The starting design is a helical minibinder of 64 residues, modelled against a nuclear transport factor 2 family protein from Pseudomonadota. The structures and the effects on binding described here all come from computational prediction, not from laboratory measurement.

Target sequence: MTNFLSRWHKSIEDKIVDSTMMVDEVEFCSPLVYKPIIGVEMVTKYLIAANDVLNNPNFRYISEFTDQNKACLVFETKLDDIEVTGIDLIEWNDEEKMVKLSVFIRPFSALTKVGEHMSMKLNAMS

Starting binder: NRDLTHLTYEEVEELIAEGKAKGLSAAQMVALEFHADQYTELKDAGASDDKLRVAAEAIFRILQ

A model of the two together, with the target as the first chain:
């Protein structure tokens, strides 16, 4: 396991979004919005909200595939009794900082439920 | 009561630009862009006026 992924797993276990693990112009592709979110400040706020929604007691990574500076982490969680399956596709640079994160979620009902919770959480933070 | 169910794609982009021009915080801008995108996605899907209105109201609440 790479140094970046060890820090990533630690941050997930600790339920912390660590902005020092990201480059200033980090790109985040949400399964809920078309346009990528660019920049560590905005990405950190979005990921704090996403962490509160998805990284609940049912959250677990079930598969991990890595190739050099890229990883595909398959996760499961549950939200309002709906099973959520998703993928964190992560890219980091040689300085062990994340440059891009893309998240994918299935099925449609799970994505819809996640969207409802994200809307509420982002409204509360704004 | 404004007719929030007929925002064009250009009008939605203008609302995002308004938020940037007002200097909204990162948390406010993330929420603004989320709801703007939800409006656009709902519009593309042919969603009900009620759903469009909810998304638009969230946009304008942030911009107040």

The binder lays its second helix across the target. Binder F34 nestles among target L32, V33, Y46, M118, S119 and L122, while binder D37 and Q38 hydrogen-bond to the backbone of a target loop. From the first helix, binder E13 forms a salt bridge with target K35.

Each variant is built on the baseline, the best design so far. Substitutions are always in the binder, and target residues are marked as such.

Q: What follows from Q to D at position 28, E to V at 33 and A to N at 58? Q28 rests on target S126, E33 on target M42, and A58 has no steady contact.

A: Predicted affinity is much higher, and this variant becomes the baseline. D28 hydrogen-bonds to target S126, V33 packs on target M42, and N58 grazes target S119 and N123. Binder R61 gains a hydrogen bond to target N123. Valine plausibly suits a greasy methionine better than glutamate does, but no substitution can be credited alone.

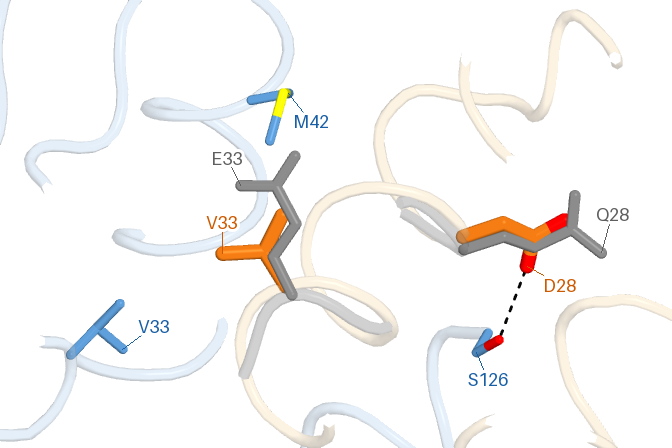
Q to D at 28 and E to V at 33 near target V33, M42 and S126, with old side chains gray, new ones orange and target residues blue. Throughout, dashed lines are the polar contacts of just the one model drawn; the text counts only contacts that most of the models share.

Q: What about A to F at position 31, D to V at 37 and E to M at 41? A31 touches target L122, D37 packs on target V33 and Y34 and bonds to the latter's backbone, and E41 brushes target Y34.

A: The variant is predicted to bind far more weakly, with no reliable pose. Phenylalanine may crowd target L122, and valine's side chain cannot hydrogen-bond.

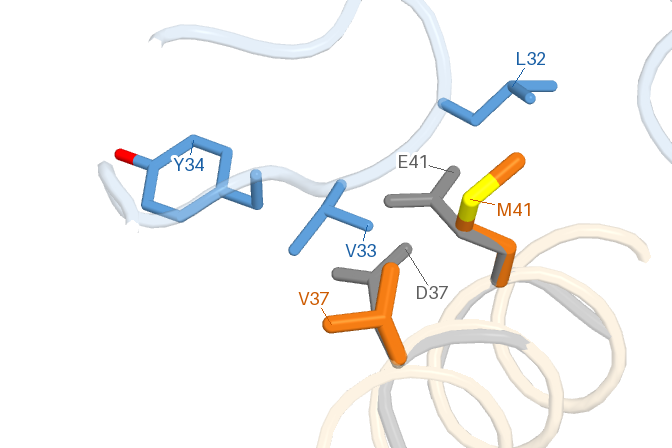
D to V at 37 and E to M at 41, overlaid on the baseline's pose, near target L32, V33 and Y34.

Q: How do A to G at position 26, D to I at 28 and A to G at 31 fare? The alanines touch target E41 and L122 respectively, and D28 bonds to target S126.

A: Predicted affinity is much lower, and the binder's placement is uncertain. Glycines may loosen the helix, while isoleucine gives up a polar contact.

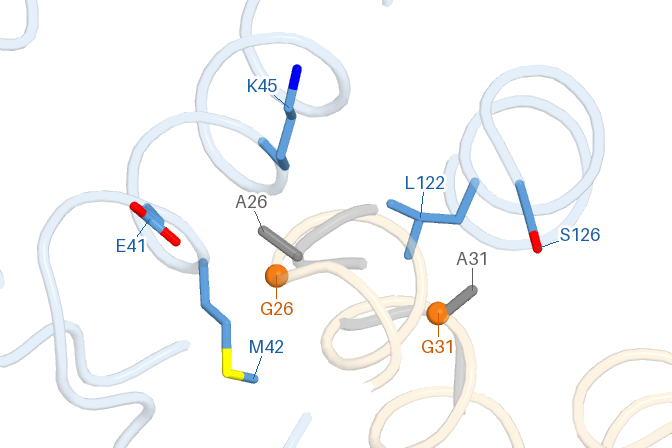
A to G at 26 and 31, overlaid on the baseline's pose, near target E41, K45 and L122.

Q: What comes of A to S at position 26 and E to Q at 41? A26 lies against target E41, and binder E41 only skims target Y34.

A: This variant is predicted to bind more tightly and is carried forward. S26 keeps alanine's contact, Q41 hydrogen-bonds to the backbone of target L32, and binder D37 adds a bond to that of target K35. An amide can donate a hydrogen bond where a carboxylate cannot, which may help, though serine could contribute too.

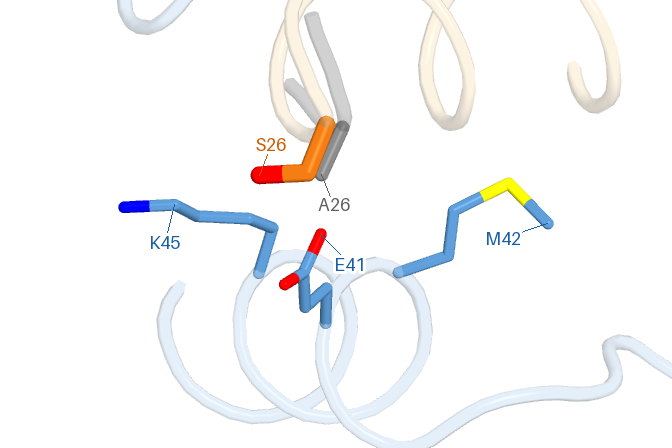
A to S at 26 beside target E41, M42 and K45.

Q: What about M to F at position 29 and A to T at 31, which sit on target M42 and L122 respectively?

A: Predicted affinity is far lower, and no dependable pose emerges. A rigid ring or a branched side chain may fit poorly where the helix lies close to the target.

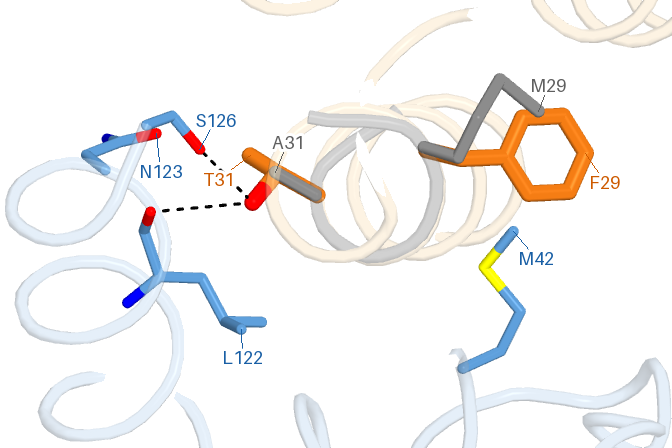
M to F at 29 and A to T at 31 near target M42 and L122.

Q: What does A to Q at position 55 do? This third-helix alanine makes no steady target contact.

A: Predicted affinity is higher, making this the new baseline. Q55 has no steady contact either, and binder F34 and H35 lose their packing on target M118 and S119 respectively. The contacts do not explain the gain.

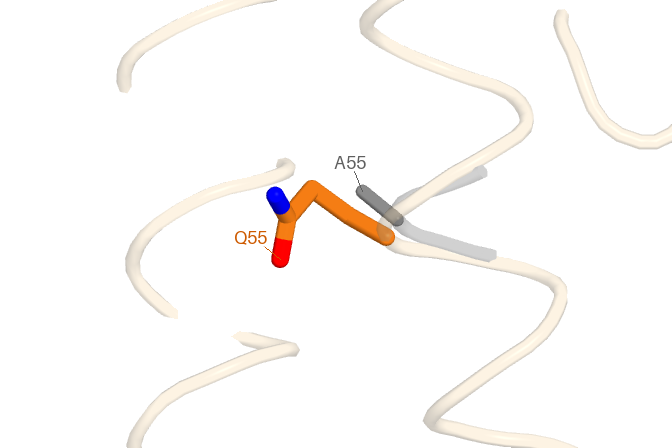
A to Q at 55, with no target residue near enough to draw.

Q: What follows from S to Q at position 26, V to A at 30 and D to Y at 37? S26 touches target E41 and K45, V30 touches target M42 and Y46, and D37 bonds to the backbone of target Y34 and K35.

A: The variant is predicted to bind much more weakly. Q26 keeps serine's contacts, A30 reaches target Y46 but not M42, and Y37 lies on the loop without hydrogen-bonding to it. New contacts elsewhere, including binder T40 on target Y34, apparently cannot compensate.

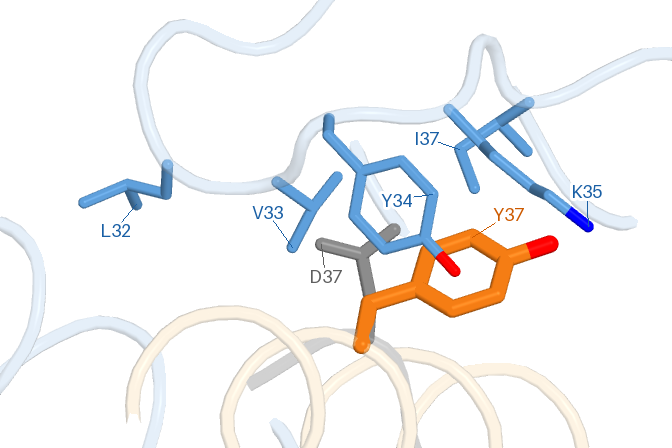
D to Y at 37 beside target V33, Y34 and K35.

Q: How about V to R at position 30 and F to V at 34? V30 covers target M42 and Y46, and F34 fills the neighbouring hydrophobic patch.

A: Much weaker binding is predicted, without a trustworthy pose. Arginine probably brings charge into a greasy spot, and valine may underfill the ring's space.

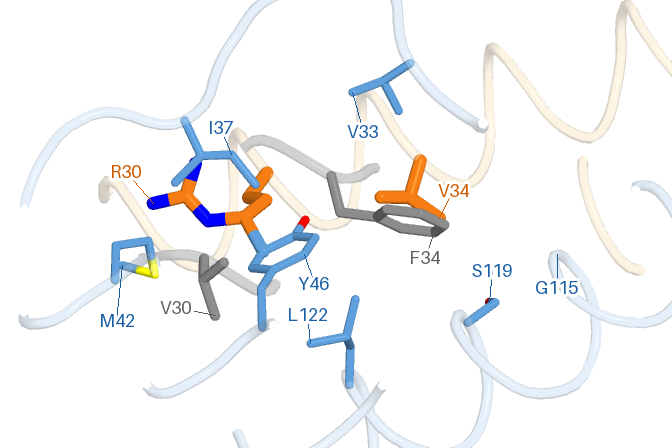
V to R at 30 and F to V at 34 near target V33, M42, Y46 and L122.

Q: What comes of R to P at position 2 with D to Y at 37? R2 has no steady target contact, while D37 bonds to the target loop's backbone.

A: Predicted affinity is much lower, and the pose is unresolved. Losing aspartate is the likelier cause, although proline is not tested separately.

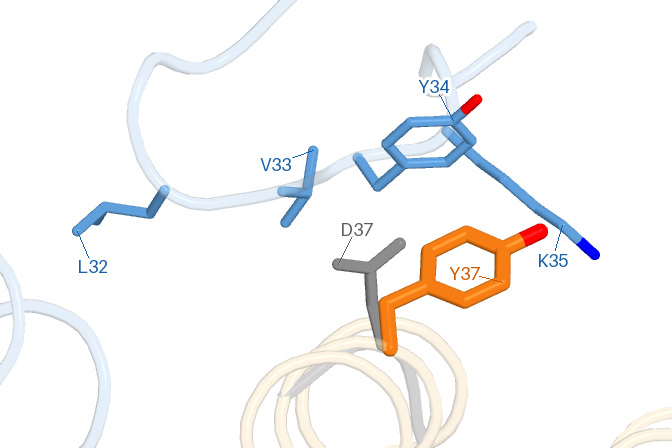
D to Y at 37, overlaid on the baseline's pose, near target L32, V33, Y34 and K35.

Q: And A to K at position 31, against target L122, with D to F at 37, on the target loop?

A: This variant is predicted to bind far more weakly and has no convincing placement. Lysine may be too long for alanine's space, and phenylalanine offers no polar group to the backbone.

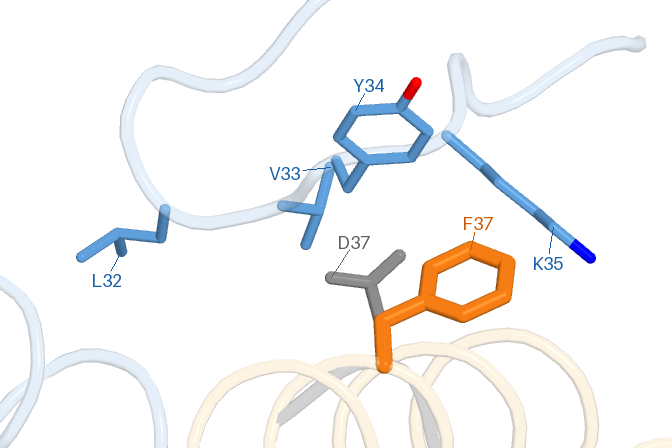
D to F at 37, overlaid on the baseline's pose, beside target V33, Y34 and K35.

Q: What about D to Y at position 37 with N to A at 58? D37 bonds to the target loop, and N58 now bonds to target N123.

A: Predicted affinity is far lower, with no settled pose. Removing polar contacts on opposite sides of the site is a plausible reason.

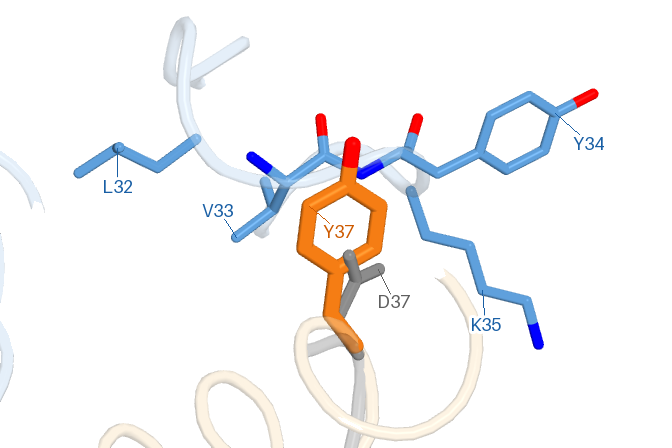
D to Y at 37, laid onto the baseline's pose, with target L32, V33, Y34 and K35.

Q: How do F to W at position 34, in the target's hydrophobic patch, and D to P at 37, against its loop, fare?

A: The prediction is much weaker binding and an uncertain pose. Tryptophan may be too bulky, and proline tends to disrupt a helix.

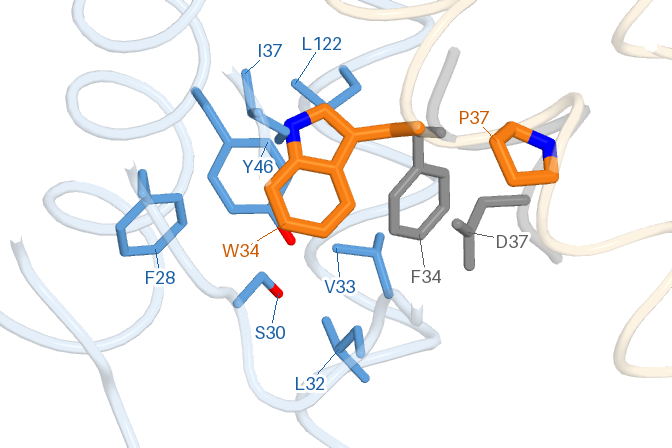
F to W at 34 and D to P at 37, overlaid on the baseline's pose, near target L32, V33, Y46 and L122.

Q: What follows from F to Y at position 34, N to H at 58 and I to V at 62? F34 occupies the hydrophobic patch, N58 bonds to target N123, and I62 grazes target S126.

A: Predicted affinity is much lower. Each new residue keeps its predecessor's contacts, though binder A31 loses target L122. Burying tyrosine's hydroxyl could be costly, but the contacts say little about so large a drop.

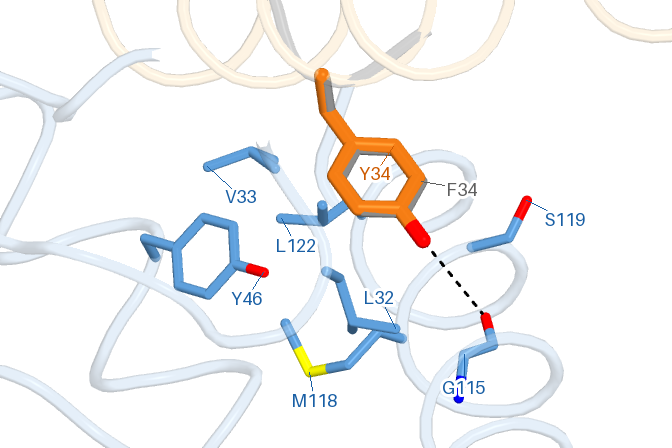
F to Y at 34 among target L32, V33, Y46, S119 and L122.

Q: What about E to H at position 13 and A to S at 27? E13 forms the salt bridge with target K35, and A27 rests on target K45.

A: Predicted affinity is about unchanged, so the baseline stays. H13 has no steady contact, and S27 only brushes target K45, M125 and S126. The salt bridge seems dispensable, unless serine offsets its loss.

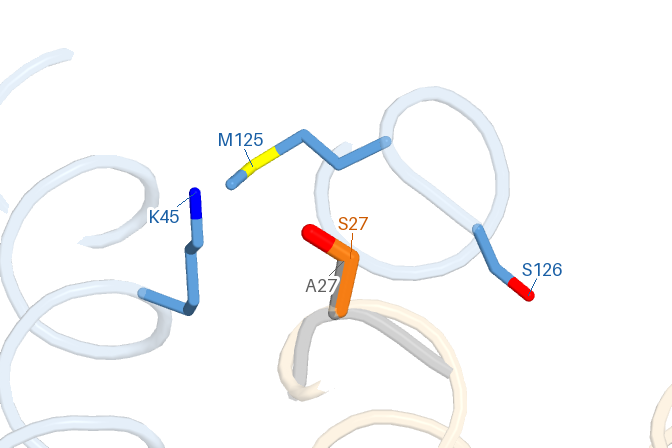
A to S at 27 near target K45, M125 and S126.

Q: What comes of A to G at position 27, on target K45, with D to N at 37, on the target loop?

A: The variant is predicted to bind much more weakly, and its placement is unreliable. Glycine may destabilize the helix, while asparagine removes a charge beside the loop.

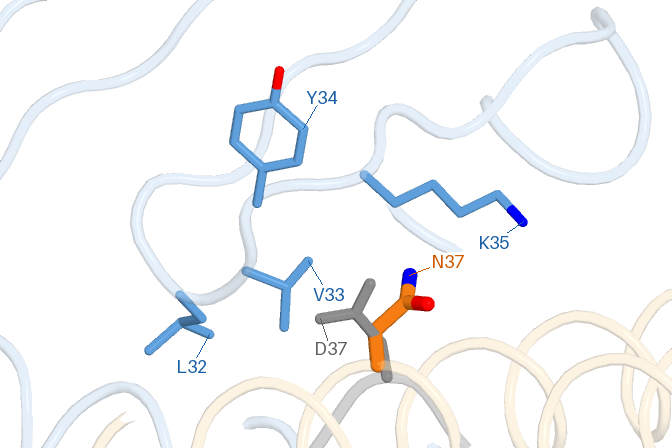
D to N at 37 beside target L32, V33, Y34 and K35.

Q: What does Q to K at position 38 do alone? Q38 hydrogen-bonds to the backbone of target L32.

A: Predicted affinity is far lower. K38 makes only glancing contact with target L32 and V33, and the bond is gone. Binder V33 and F34 gain some packing, but lysine's length and charge seem a poor match here.

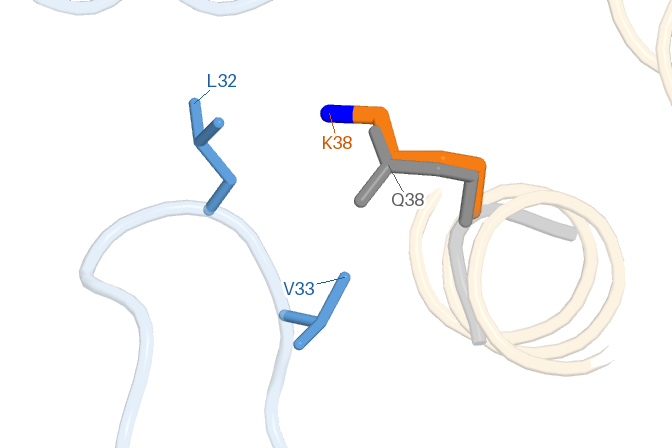
Q to K at 38 near target L32 and V33.

Q: And V to R at position 30 alone, where valine packs on target M42 and Y46?

A: Much weaker binding is predicted, with no credible pose. Arginine by itself suffices for the loss, probably because this close, hydrophobic contact cannot accommodate a long, charged side chain.

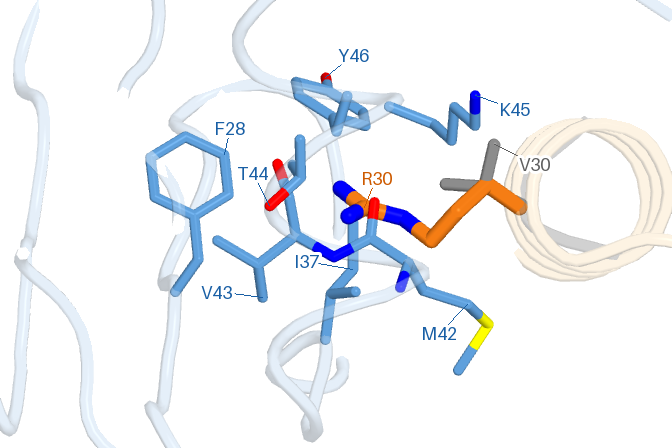
V to R at 30, overlaid on the baseline's pose, near target I37, M42 and Y46.

Q: What does D to N at position 37 do alone? D37 packs on target V33 and Y34 and bonds to the backbone of target Y34 and K35.

A: The variant is predicted to bind far more weakly. N37 touches target V33 and K35 without those bonds. Binder Q38 also loses its bond to target L32, although binder Q41 gains one to the backbone of target Y34. Since the shape hardly changes, the loop probably needs a carboxylate to accept bonds from its backbone NH groups, which fits every replacement tried here.

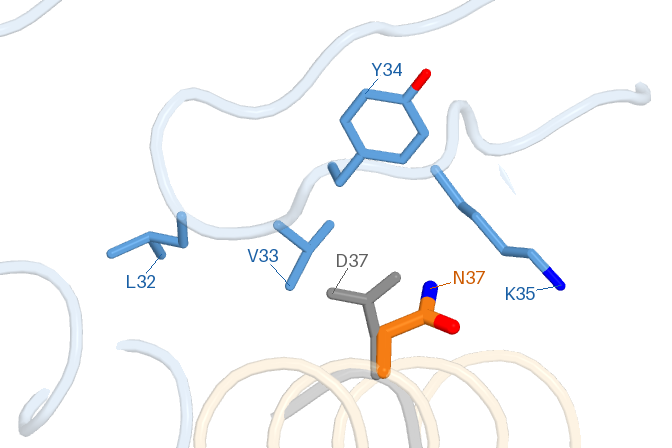
D to N at 37 against target L32, V33, Y34 and K35.

The best design overall carries Q to D at position 28, E to V at 33, A to N at 58, A to S at 26, E to Q at 41 and A to Q at 55. Its predicted affinity is much higher than the starting design's, and its interface is modelled with confidence.

Final binder: NRDLTHLTYEEVEELIAEGKAKGLSSADMVALVFHADQYTQLKDAGASDDKLRVQAENIFRILQ

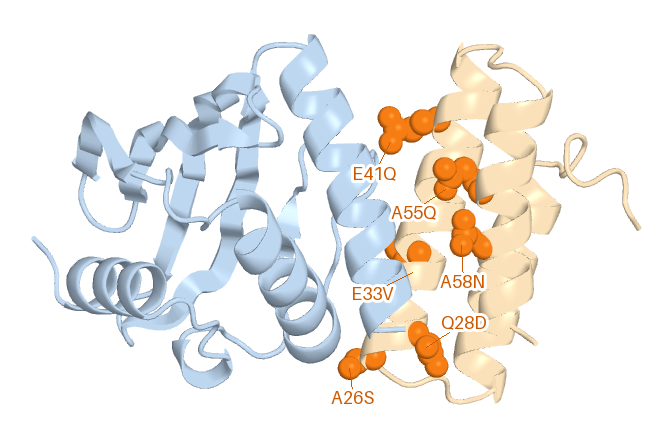
The final complex, with the target pale blue, the binder pale orange and side chains that differ from the start as orange spheres.

For this target, the predictions favor a helix with a snug hydrophobic centre and polar contacts around it. In the centre, binder F34 fills the patch around target Y46 and L122, V30 covers target M42 and Y46, and a small A31 lies against target L122. Along the target loop from L32 to K35, they favor aspartate at binder position 37 and glutamine at 38, supported by glutamine at 41. Binder D28, N58 and R61 hydrogen-bond to target S126 or N123, though their separate contributions are untested.

The clearest things to avoid are arginine at binder position 30, lysine at 38 and loss of the carboxylate at 37, even to asparagine. Replacing F34 or A31, or putting glycine into the second helix, also accompanies much weaker predicted binding, but only in combination with other substitutions.